Client: How can a nanobody grip a patch that combines greasy helix surfaces, an exposed strand edge and charged side chains? The target is bacterial 3-dehydroquinate dehydratase.

Target: MKIMVINGPNLNMLGIREKNIYGTFSYDDLCKYIKDYPEYKDKNIEFEFLQSNVEGEIVNFIQEAYSKKYDGIILNAGGYTHTSVAIHDAIKAVSIPTVEVHISNIHAREDFRKVCVTSPACIGQITGLGKLGYILAVVYLIEYYNK

Starting nanobody: EVQLVESGGGLVQPGGSLRLSCAASGRTSSILFMAWFRQAPGQEREFVAGIFVKIQFPLYADSVRGRFTNSRDNSKNTLYLQMNSLRAEDTAVYYCAAQRRSGEYLYLSLDELDYWGQGTLVTVSS

Structure prediction before any mutation:
């Protein structure tokens, strides 16, 4: 199983900004945590970790998941979650099962964060569980294919 | 609908062990994910451990990894939490929660799982 993990704007600043909201782990710590989660055991999961602050690059990553035949996408689009029709449409176009993840509970923050433009293109949304939300997304993709 | 009943809470000394049970009843065949949360006085509710029911995949918060073991007995529809090496900071009300399958879309938010138990108190004190 090949999973592309895409992190959007400002997620390269984990461990530096807003530690009360996002915790103290770095972006590199997050990627290692997702890759090395012990309970995968004999699950054969290959990860590609990509991050960008640029909307168009995120669209290109989604298209790359299609061309390289990835089985699933885990997406934290950051602020683009709430605004990006372009990312929404890219997810729909490639038709790769995509799980949306947010480290914080976006529904307990500013009102504008309650509108999630990218979410309807996804097969699920996980919010407010910190870095563990990414593990839940991986396992849900495993469950999705293990009908 | 699903009903969740926790049991096994109590008073234990630091370093001790306790086993929590969560019995699920009702339409349990649709349960996708079960979890334990805890809430200490004056604190927000936090995730402790969870399990995807069908594939039996366990998940743990960092604060409990290596000390707590989450497991499920499918024949009894019961989720267990074995808590070892207990510390004072583990003192909390522990809640069982469950998320059912609802079409093809998964929504998981800390406070918005479909079903919640009433909680069981765990006190870790000398």
């Amino acid at each position: 199983m090949k999973i592309m993990v895409i992190n959007g704007p400002n997620l390269n600043m984990l461990g530096i900004r807003e530690k009360n909201i996002y915790g103290t782990f770095s972006y590199d710590d997050l990627c290692k945590y997702i890759k090395d989660y012990p309970e995968y055991k004999d699950k054969n999961i290959e990860f590609e970790f990509l991050q960008s602050n640029v909307e168009g690059e995120i669209v290109n990553f989604i298209q790359e998941a299609y061309s390289k035949k990835y089985d699933g996408i885990i997406l934290n689009a950051g602020g683009y979650t709430h605004t990006s029709v372009a990312i929404h449409d890219a997810i729909k176009a490639v038709s790769i099962p995509t799980v949306e993840v947010h480290i914080s509970n976006i529904h307990a923050r500013e009102d504008f964060r309650k509108v999630c433009v990218t979410s309807p293109a996804c097969i699920g949304q996980i919010t407010g569980l910190g870095k563990l939300g990414y593990i839940l997304a991986v396992v849900y993709l495993i469950e999705y294919y293990n009908k | 609908e699903v009903q969740l009943v926790e049991s096994g809470g109590g008073l234990v000394q630091p370093g001790g062990s306790l086993r929590l049970s969560c019995a699920a009843s009702g339409r349990t065949s649709s349960i996708l994910f079960m979890a334990w949360f805890r809430q200490a006085p004056g604190q927000e509710r936090e995730f402790v451990a969870g399990i995807f029911v069908k594939i039996q995949f366990p998940l743990y918060a960092d604060s409990v990894r290596g000390r707590f073991t989450n497991s499920r007995d499918n024949s009894k529809n019961t989720l267990y939490l074995q808590m070892n090496s207990l510390r004072a900071e583990d003192t909390a009300v522990y809640y069982c929660a469950a998320q059912r399958r609802s079409g093809e879309y998964l929504y998981l938010s800390l406070d918005e799982l479909d079903y919640w138990g009433q909680g069981t108190l765990v006190t870790v004190s000398s």

Consultant: It has to cover the nonpolar surface while giving partners to polar groups that lose their water. The structures and binding effects here are model predictions, so experiments might disagree. Numbering runs sequentially along each chain and follows no antibody scheme.

Client: Does the first trial, K54H/I55H, improve binding?

Consultant: No, it makes predicted binding worse, so the start remains the working design. In CDR2, Lys54 lies against target Glu143 and hydrogen-bonds to the Asn146 backbone. His54 loses that bond, perhaps for lack of reach, although His55 settles against target Ile142 and Glu143.

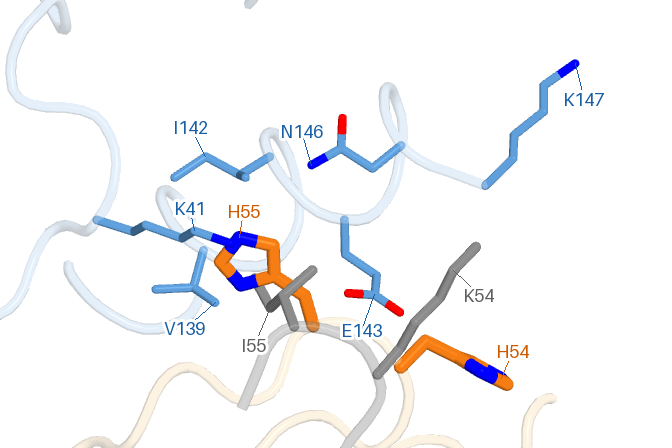
K54H/I55H near target Ile142, Glu143 and Asn146, with old side chains gray, new ones orange and target residues blue. In every panel, a dashed line is a polar contact in that particular model; only those that persist from model to model count as bonds in the text.

Client: I'm deciding whether to order F57R/L106P/L108M. Does it bind better or worse than the working design?

Consultant: Far worse, by prediction, with no reliable bound arrangement. In the working design, CDR3's Leu106 and Leu108 pair their backbones with target Ile123, Gln125 and Thr127. Proline lacks the amide hydrogen used in such pairing, and Arg57 puts charge where a ring meets target Tyr40 and Val139. Either could contribute.

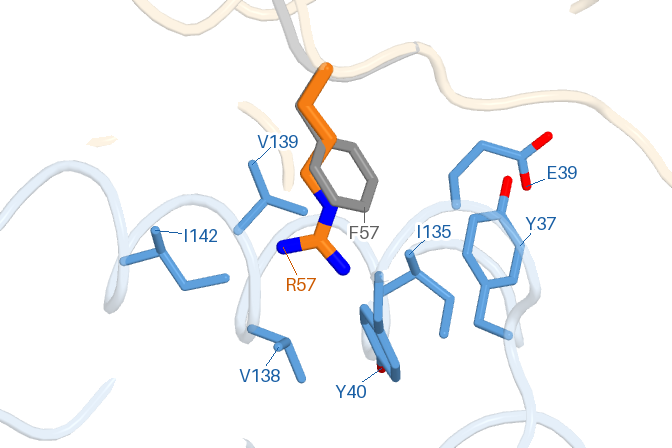
F57R laid onto the earlier pose, near target Tyr37, Glu39, Tyr40 and Val139.

Client: Is F33V/F52M/L106F a stronger binder or a weaker one?

Consultant: Neither; it is predicted to bind equivalently and isn't kept. Val33 in CDR1 lets go of target Leu136, while Met52 still covers Leu136 and Val139. Phe106 preserves the backbone bonds, suggesting that strand pairing tolerates another hydrophobic side chain.

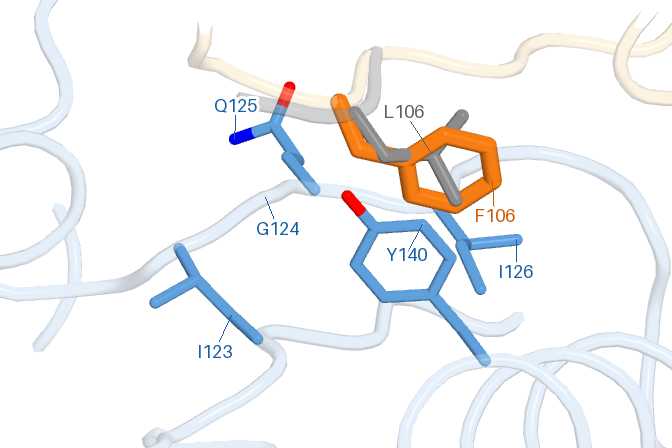
L106F beside target Ile123, Gln125, Ile126 and Tyr140.

Client: We're choosing designs to keep, so should F57T/L110P bind worse?

Consultant: No, it should bind about the same, so the working design stands. The smaller Thr57 retains target Glu39 and Val139 but loses Tyr37 and Tyr40. Possibly in compensation, binder Pro110 adds target Gly128, and binder Asp111 hydrogen-bonds to target Asn105.

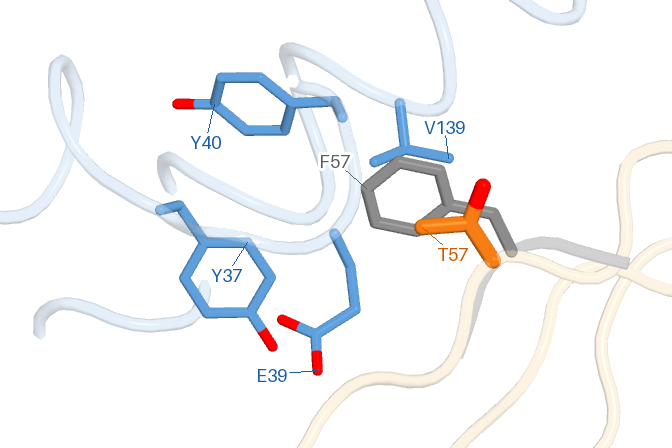
F57T beside target Tyr37, Glu39, Tyr40 and Val139.

Client: Is F33M/F57Y going to bind worse?

Consultant: Yes, it is predicted to. Tyr57 gains a hydrogen bond to the target's Tyr40 backbone, but no longer rests on Tyr37 or Glu39, and Met33 only grazes target Leu136. The new bond may not repay the lost packing.

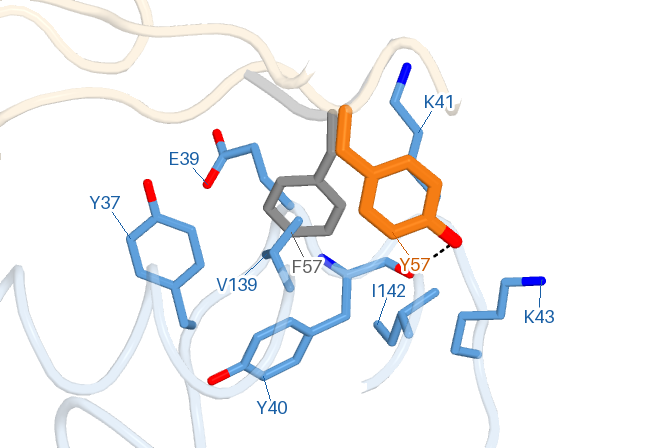
F57Y near target Glu39, Tyr40, Lys41 and Val139.

Client: Would Y105F/S109G disrupt binding?

Consultant: No, it enhances predicted binding, and both swaps enter the working design. Binder Tyr105 covers target Cys122, Ile123 and Gly124; Phe105 also reaches Ser119 and Gln125. Shedding the hydroxyl may let the ring sit more snugly. Binder position 109 hardly meets the target either way, though glycine could help CDR3 bend, so the credit can't be divided.

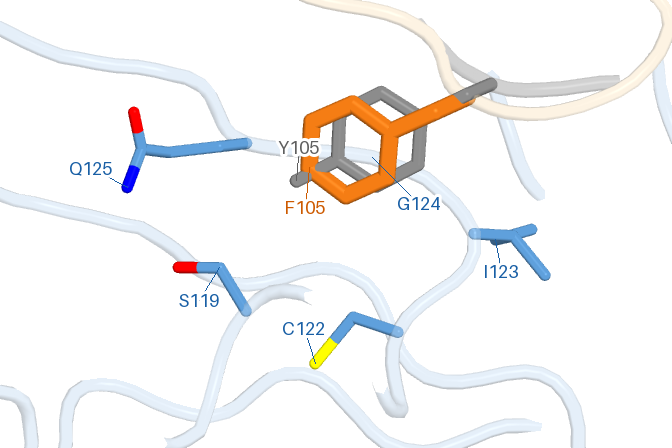
Y105F beside target Ser119, Cys122, Ile123 and Gln125.

Client: Does F33L/F57R/L108D improve binding?

Consultant: No, predicted binding is far worse, and no dependable complex emerges. Binder Leu108 lies on target Ile126 within the paired strand, where aspartate would probably bury a charge. Arg57 and Leu33 also replace contacting rings, so the cause remains open.

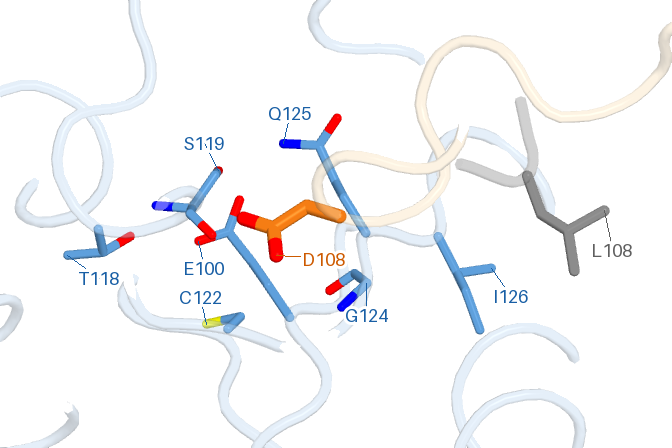
L108D laid onto the earlier pose, near target Glu100, Gln125 and Ile126.

Client: Would L59T/S102V/F105L bind better or worse than the working design?

Consultant: Worse; predicted binding drops. Binder Leu59 spans target Leu132, Ile135 and Leu136, whereas Thr59 reaches only Leu136. Leu105 keeps just target Ile123 from the ring's broad footprint, and Val102 makes no lasting contact. Reduced nonpolar coverage is a likely reason.

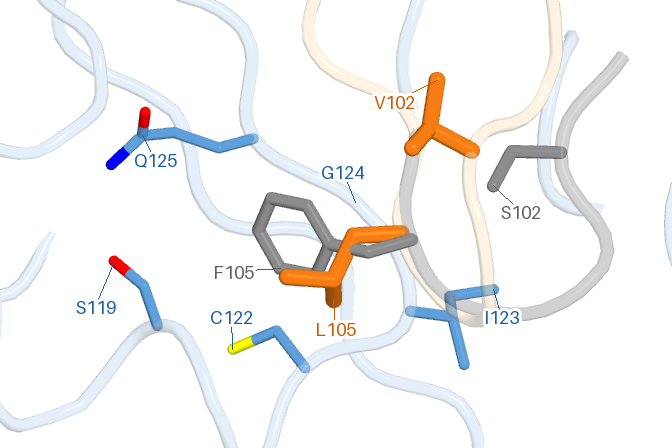
S102V/F105L with target Ser119, Cys122, Ile123 and Gln125.

Client: Which describes F52I/L110I, stronger or weaker?

Consultant: Weaker, by prediction. Ile52 still meets target Leu136 and Val139, while Ile110 keeps the backbone bond to target Thr127 and adds Asn105 and Gly128. Binder Tyr60 slips off target Glu39, but the contacts don't clearly explain the decline.

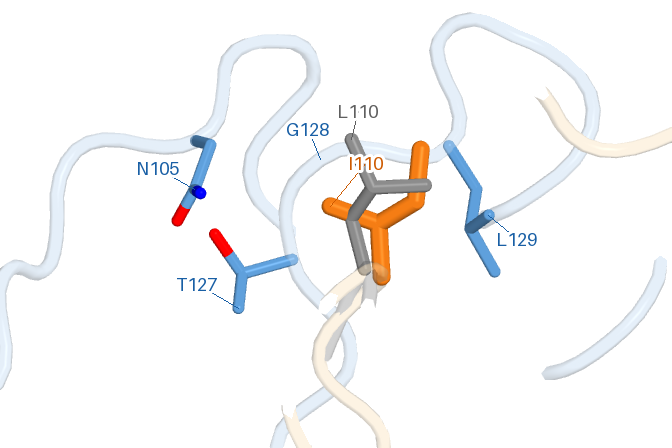
L110I beside target Asn105, Thr127, Gly128 and Leu129.

Client: Should we expect F33L/F52P to bind worse?

Consultant: Yes, it should bind far worse. Leu33 still touches target Leu136, but Pro52 loses it, and binder Leu32 leaves target Tyr140 and Glu143. Proline may distort CDR2 and unsettle neighbouring CDR1.

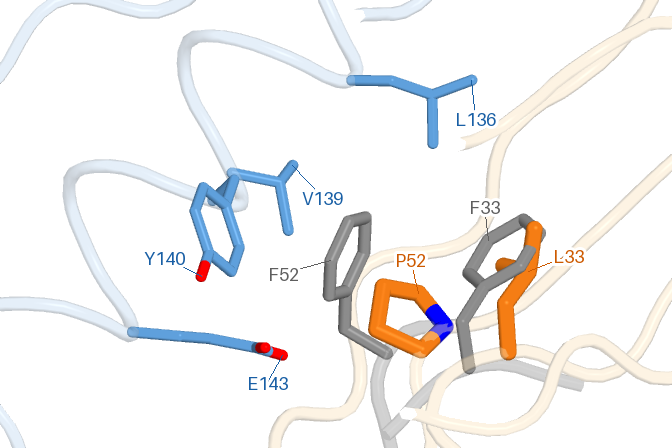
F33L/F52P near target Leu136, Val139, Tyr140 and Glu143.

Client: Is L59M/R101K/Y107T going to bind worse?

Consultant: Yes, the prediction is worse. Binder Arg101 forms a salt bridge with target Glu143; Lys101 loses it and sits near target Lys147, a like charge. Keeping a charge doesn't guarantee keeping its partner. Met59 also loses target Leu132, and Thr107 gives up the ring's packing on target His107, Gln125 and Thr127.

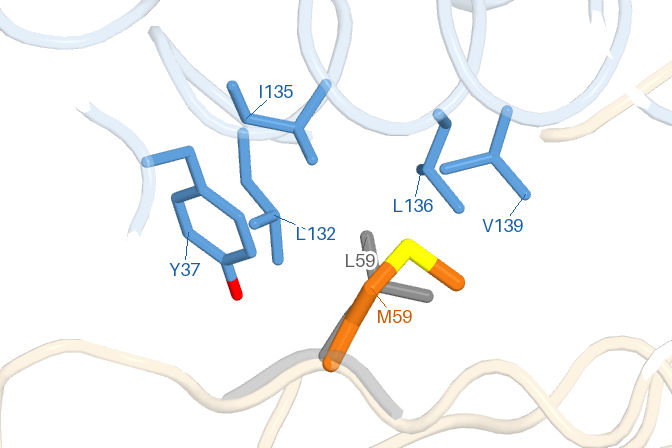
L59M beside target Leu132, Ile135 and Leu136.

Client: Would L32R/Y107D disrupt binding?

Consultant: Yes, modelled binding suffers. Arg32 only brushes target Tyr140 and Glu143, where leucine rests closely, and Asp107 scarcely reaches target Gln125. Both swaps trade packing for a charge with no evident partner, which may explain the loss.

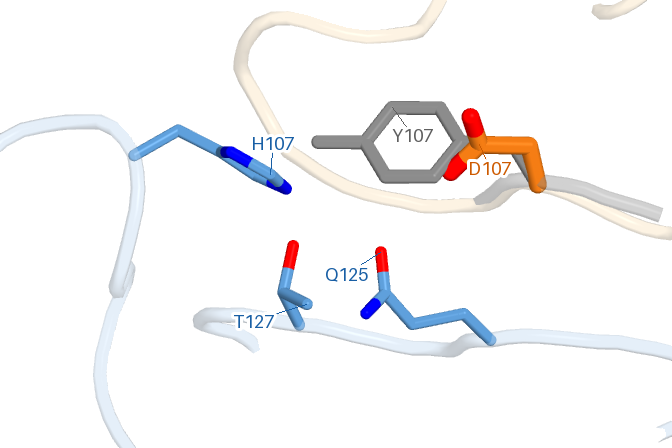
Y107D beside target His107, Gln125 and Thr127.

Client: Does Y107S/L110I improve binding?

Consultant: No, it is predicted to be roughly neutral and isn't kept. Ser107 loses the ring's contacts and Ile110 loses the bond to target Thr127, while binder Asp111 gains one to target Asn105. This suggests that losing binder Tyr107 need not, by itself, explain the previous two trials.

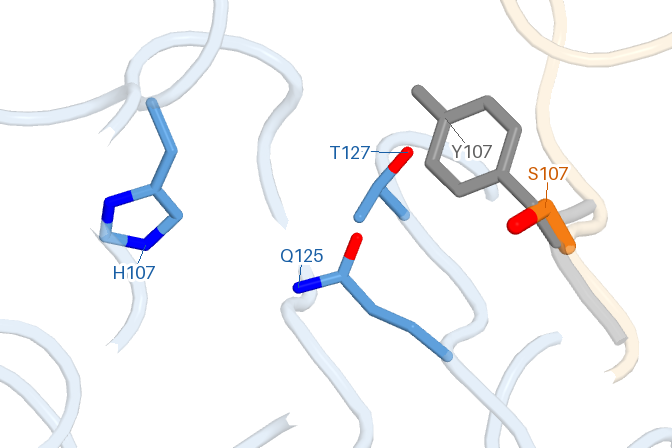
Y107S beside target His107, Gln125 and Thr127.

Client: If I order K54R/P58I/L106I, should it bind better or worse?

Consultant: Better; predicted binding improves, and all three swaps join the working design. Where Lys54 merely leans on target Glu143, Arg54 forms a salt bridge with it and hydrogen-bonds to the Glu143 and Asn146 backbones. Its guanidinium group plausibly suits this helix end, though no trial isolates it. Ile106 preserves the strand pairing, Ile58 hardly touches target Glu39, and binder Leu59 trades target Leu132 and Leu136 for Tyr37.

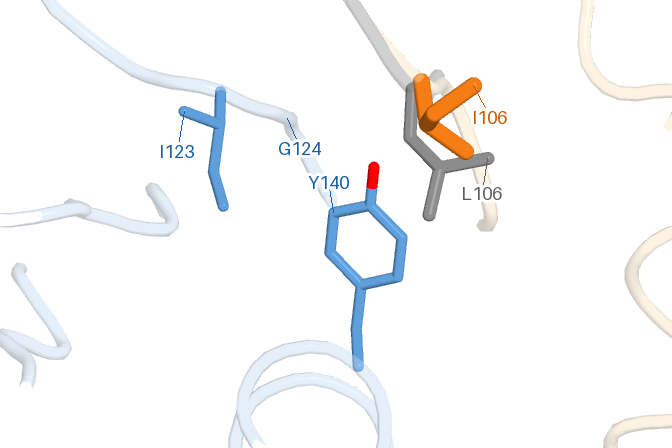
L106I beside target Ile123, Gly124 and Tyr140.

Client: Is L32R/F57D stronger or weaker than the working design?

Consultant: Far weaker in the predictions, with no trustworthy placement. Binder Phe57 lies among target Glu39, Tyr40, Lys43 and Val139, so aspartate would probably face both a like charge and a greasy surface. Arg32 also replaces the leucine resting on target Tyr140.

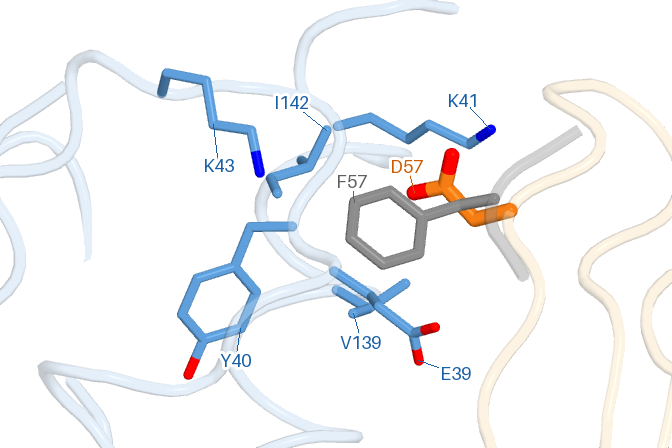
F57D near target Glu39, Tyr40, Lys43 and Val139.

Client: Which design comes out best overall?

Consultant: The one carrying K54R/P58I/Y105F/L106I/S109G, predicted to bind far better than the start through a confidently modelled interface.

Its sequence: EVQLVESGGGLVQPGGSLRLSCAASGRTSSILFMAWFRQAPGQEREFVAGIFVRIQFILYADSVRGRFTNSRDNSKNTLYLQMNSLRAEDTAVYYCAAQRRSGEFIYLGLDELDYWGQGTLVTVSS

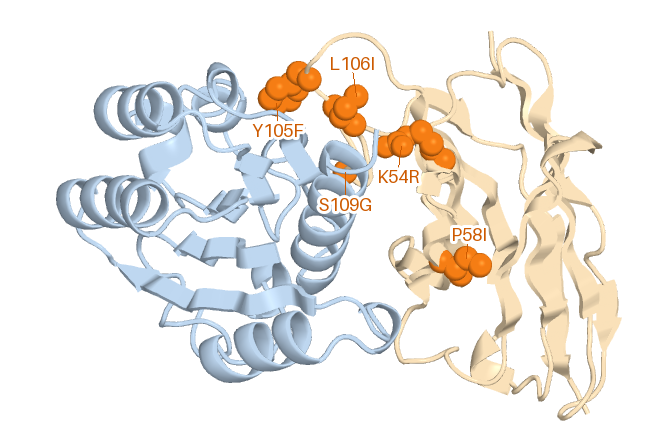
The final complex, with the target pale blue, the binder pale orange and side chains that differ from the start as orange spheres.

Client: What does this target want from a binder?

Consultant: The predictions favor a CDR3 whose backbone pairs with the target's Ile123 to Thr127 stretch through binder positions 106, 108 and 110. Hydrophobic side chains suit those positions, with phenylalanine alongside at 105, while 107 appears more forgiving.

Over the target helix bearing Leu136, Val139 and Tyr140, they favor nonpolar cover from binder Leu32, Phe33, Phe52, Phe57 and Leu59, although some combinations tolerate Val33, Met52 or Thr57. At the rim, they favor arginines: binder Arg54 and Arg101 pair with target Glu143, and framework Arg65 with target Glu39.

Because every trial combines swaps, the warnings are inferences. The predictions argue against charge at binder positions 32, 57 and 108, proline at 52 or 106, and shrinking 59 and 105 together.